A tryptophan, with the largest side chain a protein can offer, sits on one of the helices that form this binding site, among leucines, phenylalanines and positively charged residues. The target is L-2-amino-thiazoline-4-carboxylic acid hydrolase from Bacteroidota, possibly a single domain of it, and the binder is an 81-residue minibinder. Every structure and binding outcome described here is computed, and none is measured.

Target sequence: MAASPAAYQKGEPATRQFNVSNNCAVSCVPCVVRFRKYFHQCIHQTYPSQAAGWLAAIDAQFVEIQPDVAFAPHSKNPIDRRLTVAAYFLATISVLNNVALPYPEIRKLILQIAEELVRPKNSFQQLLKKLPVRLLDSWIGRALIRQLAKRVKETAHVSGFAARIITDKEETFGLGYGVDILECGICKLYTKHRLSEFTSLLCEVDHITSALAGLTLKRKGTIALGANLCDFRFERTR

Starting binder sequence: MKEKLIDLLFKILKFIIKQEFDGPGVDDDEFEKVMKKFLSRLAYAKSNGVKLTKEDEKIFEKRFDKLVEKFFDDYPKEPSQ

Computed backbone of the complex, before any changes:
């Protein structure tokens, strides 16, 4: 008798619900979600009495969402790989919204998790966050940009991303690198799950990651907030 | 010696791309280890008098573009963890 894949459904330890066993039901979630520990850390810290129940519900919700992003790790468009972490954020938002946590509290927690996820642990790691910008003026950076531009220009999957890389120095504050997101897979995913009002929280994370790279994000609009595209431009921070 | 440096450079490149697309902060500790290994090998090469000529640089740059192309062709086949 196979144990149910639904790990948090109620069931006695010896009673076989539709599960194969708890090990089968959740075996894939930890394997593909290496950032899960930061969600655990932040939720236990902020909501210690609810954390165990909420984290179990988040994992169950992610199992339900995961088929929608199963293509992402293998996509020929590398931007699509972001959808795995975006799906785990969506599962988290879904659980918090279902327990009626107010939007400002959801936003605060999501941004705390995002900050912890990206935070360098020492000064050497902090220096490494600035490495990509250092490479942009080099022939290494030009080779990377050329190959990236070819692979992101069209969707590889209907639920994925399409983007245009901008290399004009005047349009990019001298950096030589910018991105127009023409189709946003995160927006598609969040809309499918009727949580599109939360999509812009993921867009706010872009300011955090830009700052770690030594850049100030100059973006006039996002698809999440109704623009025709997301116009990523970056200015070196002094 | 030059081939090992190229191998480490592509590991560094992989970590940069993974942090951009798989999740920022993923594998920061492993990235640090690989970068420190690269810098150590670079210092060793310099101490043994390994120098790059202008012709070496042209060949490396031309070959590097093909290697980046191969990296992006192979990237979807990489396990995400």
């Amino acid at each position: 008798m196979a144990a149910s894949p639904a790990a948090y459904q109620k069931g006695e330890p010896a009673t076989r619900q539709f599960n194969v066993s708890n090990n089968c039901a959740v075996s894939c979630v930890p394997c593909v979600v290496r950032f899960r520990k930061y969600f655990h850390q932040c939720i236990h810290q902020t909501y210690p009495s609810q954390a165990a129940g909420w984290l179990a519900a988040i994992d169950a919700q992610f199992v339900e969402i995961q088929p929608d992003v199963a293509f992402a790790p293998h996509s020929k468009n590398p931007i699509d790989r972001r959808l795995t972490v975006a799906a785990y954020f969506l599962a988290t938002i879904s659980v918090l919204n279902n327990v009626a946590l107010p939007y400002p509290e959801i936003r605060k927690l999501i941004l705390q998790i995002a900050e912890e996820l990206v935070r360098p642990k020492n000064s050497f790691q902090q220096l490494l966050k600035k490495l990509p910008v250092r490479l942009l003026d080099s022939w290494i950076g030009r080779a990377l940009i050329r190959q990236l531009a070819k692979r992101v220009k069209e969707t590889a999957h209907v639920s994925g991303f399409a983007a245009r890389i901008i290399t004009d120095k005047e349009e990019t504050f001298g950096l030589g690198y910018g991105v127009d997101i023409l189709e946003c897979g995160i927006c598609k995913l969040y809309t499918k799950h009727r949580l599109s009002e939360f999509t812009s929280l993921l867009c706010e994370v872009d300011h955090i990651t830009s700052a770690l790279a030594g850049l100030t994000l100059k973006r006039k609009g996002t698809i999440a907030l109704g623009a025709n595209l997301c116009d990523f431009r970056f200015e070196r921070t002094r | 010696m030059k081939e090992k440096l190229i191998d480490l450079l592509f590991k560094i490149l992989k970590f940069i791309i993974k942090q951009e697309f798989d999740g920022p902060g993923v594998d920061d500790d492993e990235f640090e280890k690989v970068m420190k290994k690269f810098l150590s090998r670079l210092a060793y090469a310099k101490s043994n008098g390994v120098k790059l000529t202008k012709e070496d640089e042209k060949i490396f740059e031309k070959r590097f573009d093909k290697l980046v192309e191969k990296f992006f062709d192979d990237y979807p086949k990489e396990p995400s963890q």

The binder has three helices. The first meets the target's Pro78, Arg82 and Leu131, then leads into an acidic loop. The second lies against the target's Phe124, and the third runs from the target's Trp139 to its Arg151. Each new design makes replacements in the best sequence so far, called the working design.

The first design carries M35K, and its predicted hold on the target is far looser than that of the starting binder. Met35, in the binder's second helix, rests against the target's Phe124 and Leu128. With lysine there, no reliable bound arrangement emerges, so there are no new contacts to inspect. A likely cause is the cost of bringing a charged group against a hydrocarbon surface. Methionine stays.

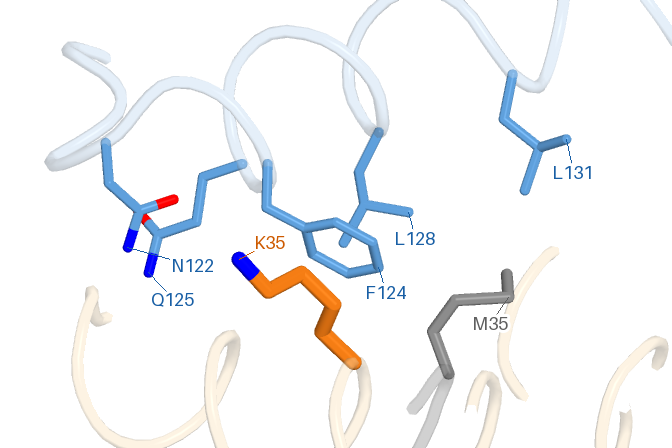
M35K laid onto the earlier pose near the target's Phe124 and Leu128, with the old side chain gray, the new one orange and target residues blue. The close-ups each come from a single predicted structure, whose polar contacts are dashed; only those that persist from model to model count as bonds in the text.

The binder is next changed by G25M, with no net effect on predicted binding. Gly25, in the acidic loop, only grazes the target. Methionine reaches the target's Cys31 and Phe35 and makes a backbone hydrogen bond to its Arg34, but the binder's Tyr75 loses a hydrogen bond to the target's Arg81. Gain and loss may cancel, and glycine is retained.

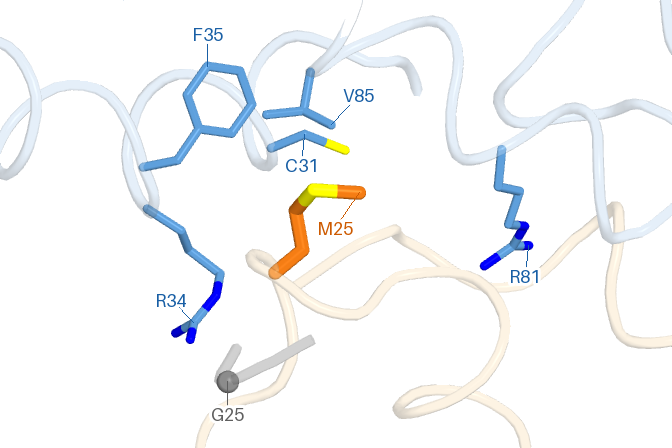
G25M near the target's Cys31, Arg34 and Phe35, with the old binder laid onto the new pose.

Following F60I and E69D, the binder is expected to bind about as tightly as the working design. Both positions are in the third helix. Isoleucine touches the target's Trp139, as phenylalanine does. Aspartate preserves the glutamate's contacts with the target's Gln147 and Arg151 and adds salt bridges to Lys150 and Arg151. Such exposed charge pairs compete with water, which may limit their value. Neither replacement is kept.

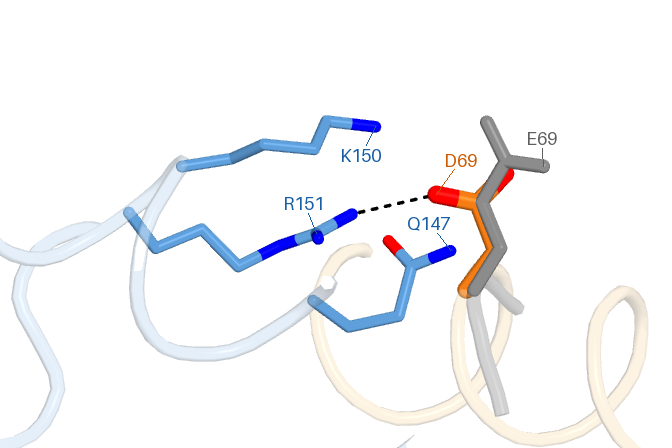
E69D beside the target's Gln147, Lys150 and Arg151.

With L52F and P76A together, the direction of predicted binding is upward. Position 52, in a binder loop, makes no lasting target contact with either side chain. Pro76, at the end of the third helix, lies against the target's His74, Ser75 and Lys76, which alanine merely brushes. Elsewhere the binder's Phe15 and Gln19 engage the target's Leu128, while its Asp27, Asp28 and Asp29 lose salt bridges. Closer seating of the first helix may explain the gain, but neither replacement can be credited alone. This becomes the working design.

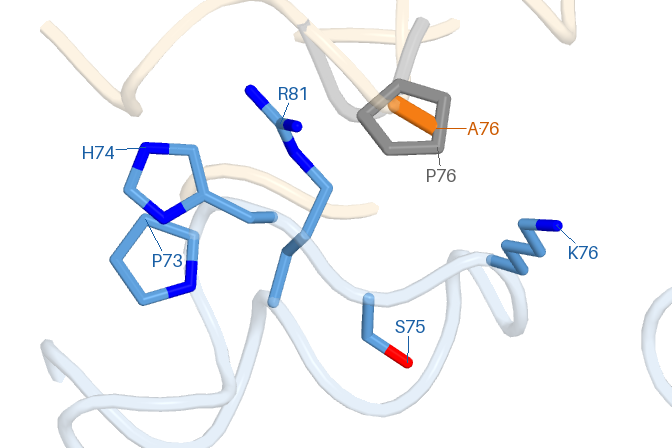
P76A alongside the target's Pro73, His74, Ser75, Lys76 and Arg81.

Modeling suggests that, upon E61R, the binder gains affinity. Glutamate and arginine both lie against the target's Trp139 from the third helix, and the binder's Glu20 loses its salt bridge to the target's Arg82. The contacts therefore offer no clear explanation, although a positive side chain can interact favorably with the face of an aromatic ring. Arg61 joins the working design.

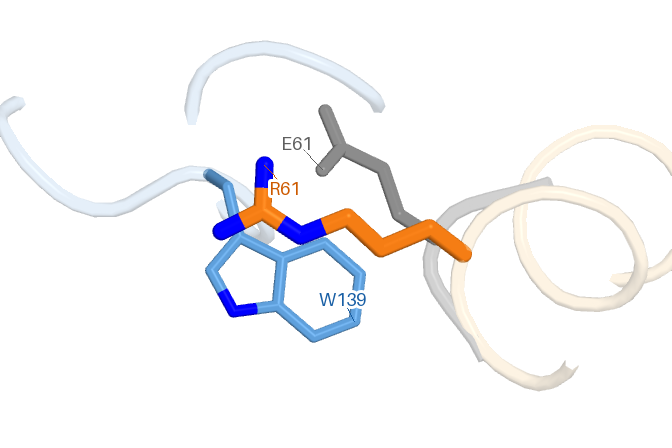
E61R next to the target's Trp139.

Judged against this working design, a variant with I12T, F72V and Y75R has a looser predicted hold. Position 12, in the first helix, goes from slight contact to none that persists. In the third helix, Phe72 spans the target's Leu144, Gln147, Leu148 and Arg151, whereas valine reaches only Arg151. Arg75 gives up the tyrosine's hydrogen bonds to the target's Arg81 and sets a like charge beside it. The binder also shifts position. Lost packing and repulsion are both plausible causes, and the design is dropped.

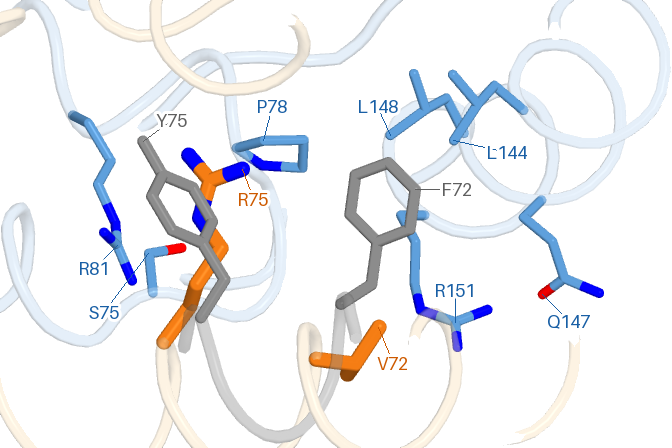
Y75R and F72V with the target's Arg81, Leu144, Leu148 and Arg151.

Another design combines F21L, V26P and E32N, and what follows is a predicted impairment of binding. Phe21, at the end of the first helix, nestles among the target's Pro78, Ile79 and Leu148. Leucine keeps the backbone hydrogen bond to the target's Arg82 but loses Ile79 and Leu148. In the loop, Pro26 meets the target's Leu128 where valine meets Arg34 and Lys37, and position 32 stays against the target's Phe124. The lost ring is a reasonable suspect, though it is not tested alone. All three are set aside.

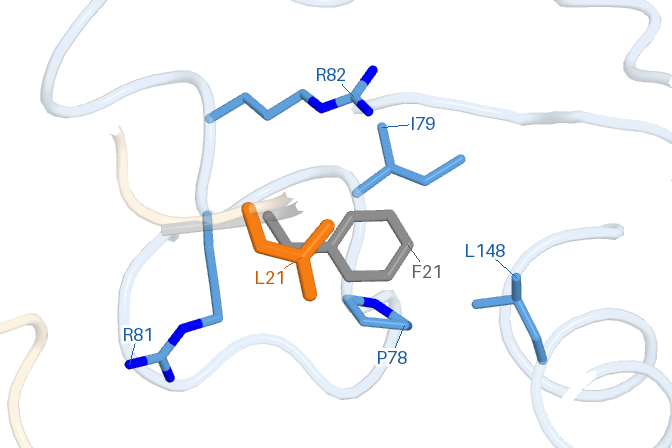
F21L among the target's Pro78, Ile79, Arg81, Arg82 and Leu148.

Following M35K and V68I, the binder is predicted to bind far less tightly. Lys35 still touches the target's Phe124 but loses Leu127, which methionine reaches in the working design. In the third helix, Ile68 keeps the target's Leu144 and Gln147 but loses Ala143. M35K has already caused a large predicted loss by itself, so little can be learned about isoleucine. Neither is adopted.

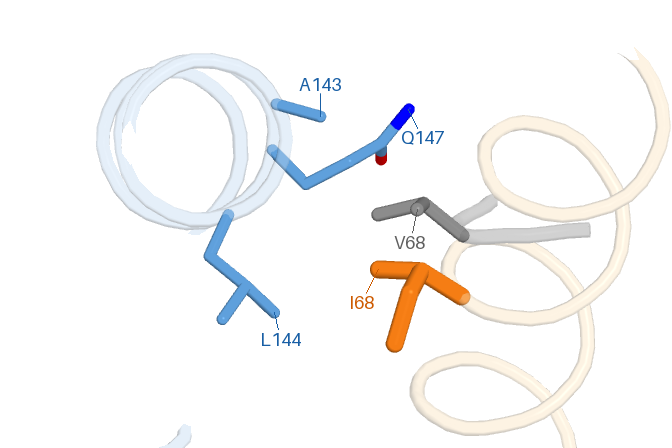
V68I facing the target's Ala143, Leu144 and Gln147.

For F15L, F21L and F64V, the computed direction of binding is downward. Each exchanges an aromatic ring for a smaller aliphatic group. Position 15 lets go of the target's Leu128. Position 21 retains only the target's Pro78, losing even its backbone bond to Arg82. Position 64, in the third helix, keeps the target's Trp139 but no longer reaches Ile140 or Ala143. Thinner nonpolar coverage probably accounts for the loss, though it cannot be apportioned. The phenylalanines remain.

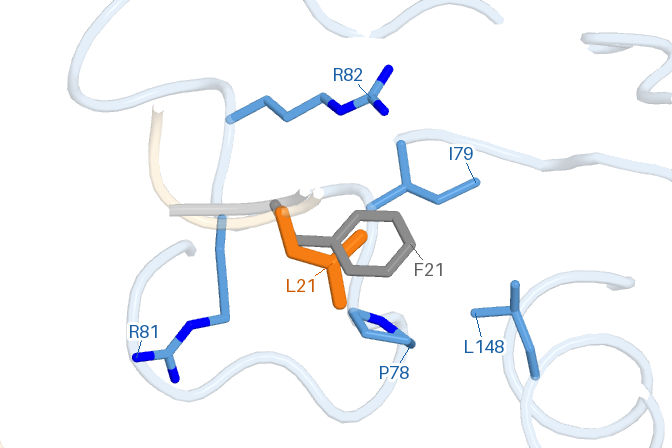
F21L with the target's Pro78, Ile79, Arg82 and Leu148.

Upon E20D and E32D, modeling indicates that the binder loses affinity. Both replacements shorten an acid without changing its charge. Asp20 keeps the backbone hydrogen bond to the target's Arg82, and Asp32 adds hydrogen bonds to the target's Asn122 and Gln125. However, the binder's Phe31 parts from the target's Leu131, and its Val68 from Ala143. Aspartate favors helices less than glutamate does, so these helical positions may be subtly disturbed. Both glutamates are retained.

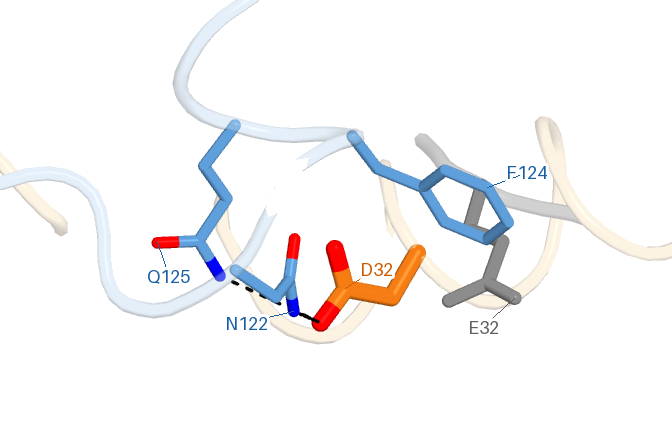
E32D near the target's Asn122, Phe124 and Gln125.

The predicted hold of the V26Q variant is neither firmer nor looser than that of the working design. Valine in this loop leans on the target's Arg34 and Lys37, while glutamine only skims Cys31, Arg34 and Phe35. The valine's contacts apparently contribute little, and the working design is unchanged.

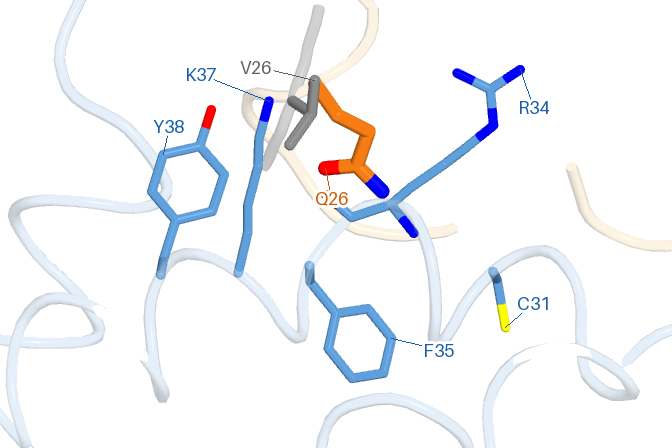
V26Q near the target's Cys31, Arg34, Phe35 and Lys37.

The working design is then changed by M35K alone, and a large impairment of binding is predicted. Lysine again keeps the target's Phe124 and loses Leu127. The disturbance spreads to the binder's first helix, where Leu13, Phe15 and Ile16 lose the target's Ile140, Leu128 and Pro132, respectively. Every design with Lys35 fares similarly, which suggests that this patch needs a nonpolar partner. Met35 is kept.

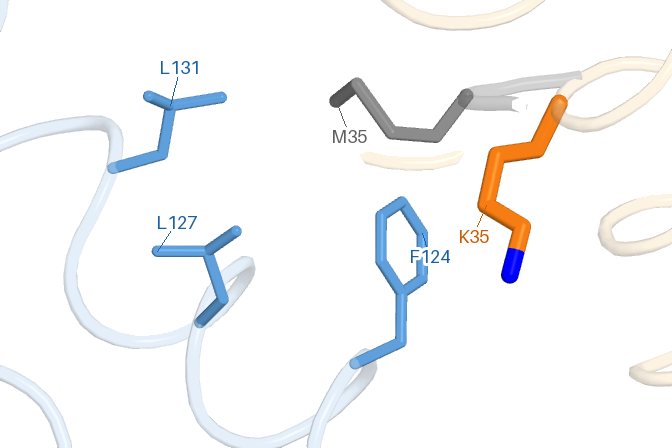
M35K beside the target's Phe124, Leu127 and Leu131.

Following D29V and E78L, the binder is expected to bind about as tightly as before. Asp29, in the acidic loop, hardly meets the target, and valine makes no lasting contact. In the binder's tail, leucine gives up the backbone hydrogen bond between Glu78 and the target's Arg81. These peripheral positions seem tolerant, but neither replacement is carried forward.

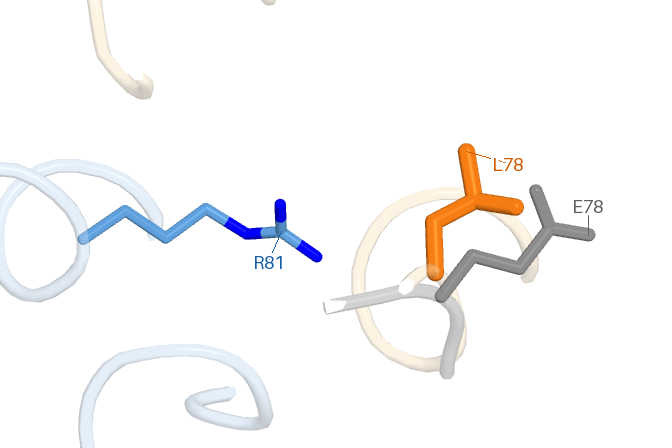
E78L near the target's Arg81.

With F38M, predicted binding moves in neither direction. Position 38 belongs to the second helix, yet neither side chain consistently touches the target. The binder's Met35 loses contact with the target's Leu127 at no evident cost, hinting that the harm from Lys35 involves more than that lost contact. Phe38 stays.

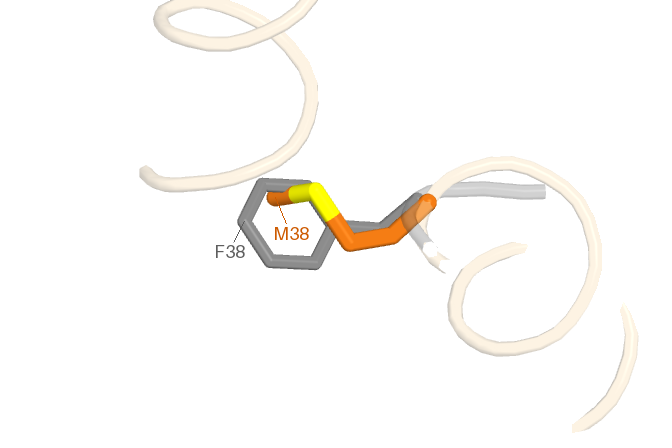
F38M, with no target residue close enough to be drawn.

Modeling suggests that the binder loses affinity upon F31N. Phe31, in the second helix, covers the target's Phe124, Leu128 and Leu131, whereas the small, polar asparagine holds none of them. The binder's Phe15 and Gln19 also lose contacts with the target's Leu128. As the only replacement, F31N gives direct evidence that the ring matters, probably by filling this hydrophobic patch. It is rejected.

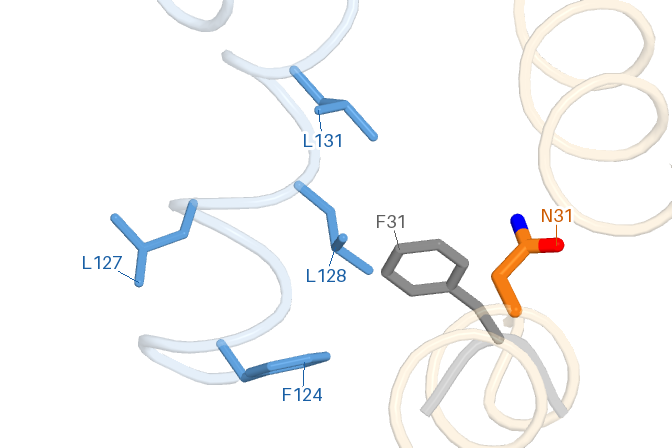
F31N with the target's Phe124, Leu127, Leu128 and Leu131.

Judged against the working design, the L13W variant has a looser predicted hold. Leu13, in the first helix, touches the target's Ile140 and Leu144, but tryptophan touches only Leu144. Although other contacts form, the binder's Val68 loses the target's Leu144 and its Phe31 loses Leu131. The bulky ring may crowd its neighbors, and leucine is retained.

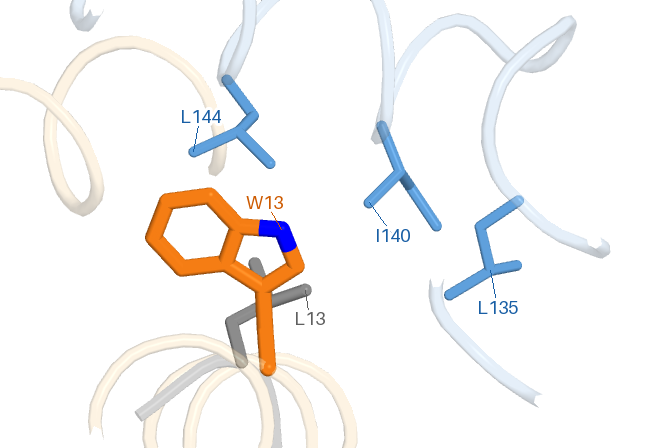
L13W beside the target's Leu135, Ile140 and Leu144.

The binder is changed by F21W and D73E, and the computed result is impaired binding. Trp21 reproduces the contacts of phenylalanine. Glu73, in the third helix, loses the aspartate's salt bridge to the target's Arg151, and the binder's Phe15 and Gln19 come away from the target's Leu128 despite new salt bridges in the loop. Either the larger ring or the longer acid could be responsible. Neither is kept.

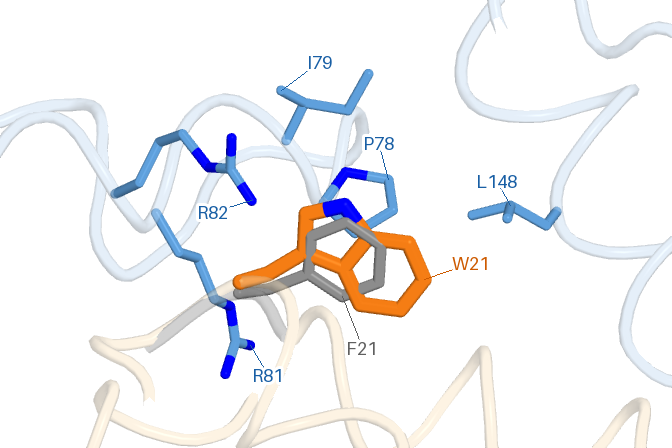
F21W among the target's Pro78, Ile79, Arg82 and Leu148.

Following P24V, V26P and Y75I, the binder is predicted to bind more tightly. Pro24 touches the target's Leu117 and Val118. Valine keeps Leu117, adds Arg34 and Phe35, and makes a backbone hydrogen bond to Arg34. Pro26 leaves the target's Arg34 and Lys37 for Gln125 and Leu128, with a backbone hydrogen bond to Gln125. Ile75 gives up the tyrosine's bonds to the target's Arg81. Moving the proline may let the loop fit both sides of the site, but V26P also appears in an earlier losing design, so the credit belongs to the combination. All three are adopted.

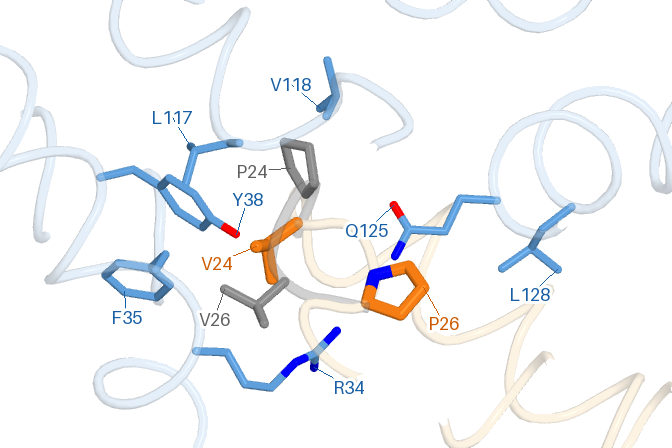
P24V and V26P with the target's Arg34, Phe35, Leu117, Gln125 and Leu128.

This design is the best overall. It carries P24V, V26P, L52F, E61R, Y75I and P76A, has a confidently modeled interface, and is predicted to bind far better than the starting binder.

Final binder sequence: MKEKLIDLLFKILKFIIKQEFDGVGPDDDEFEKVMKKFLSRLAYAKSNGVKFTKEDEKIFRKRFDKLVEKFFDDIAKEPSQ

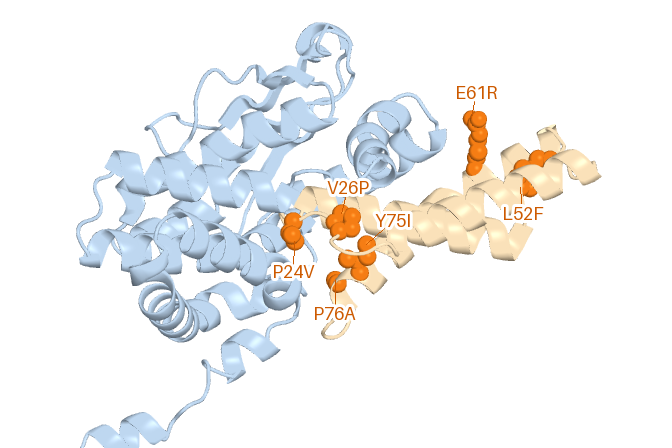
The final complex, with the target pale blue, the binder pale orange and side chains that differ from the start as orange spheres.

The predictions favor, above all, nonpolar cover for the target's Phe124, Leu127, Leu128 and Leu131, supplied by the binder's aromatic Phe31 and flexible, uncharged Met35. They favor leucine at binder position 13, against the target's Leu144, and arginine over glutamate at 61, beside the target's Trp139. Evidence from combined replacements supports keeping phenylalanines at binder positions 15, 21, 64 and 72, glutamates at 20 and 32, and Asp73 opposite the target's Arg151. It also supports a loop with Val24 and Pro26, whose backbone bonds to the target's Arg34 and Gln125.

The clearest things to avoid in the binder are lysine at 35, a small polar residue at 31 and tryptophan at 13. Arginine at 75, beside the target's Arg81, is also suspect. Extra salt bridges and hydrogen bonds do not reliably improve predicted binding, so well-fitted hydrophobic packing should come first.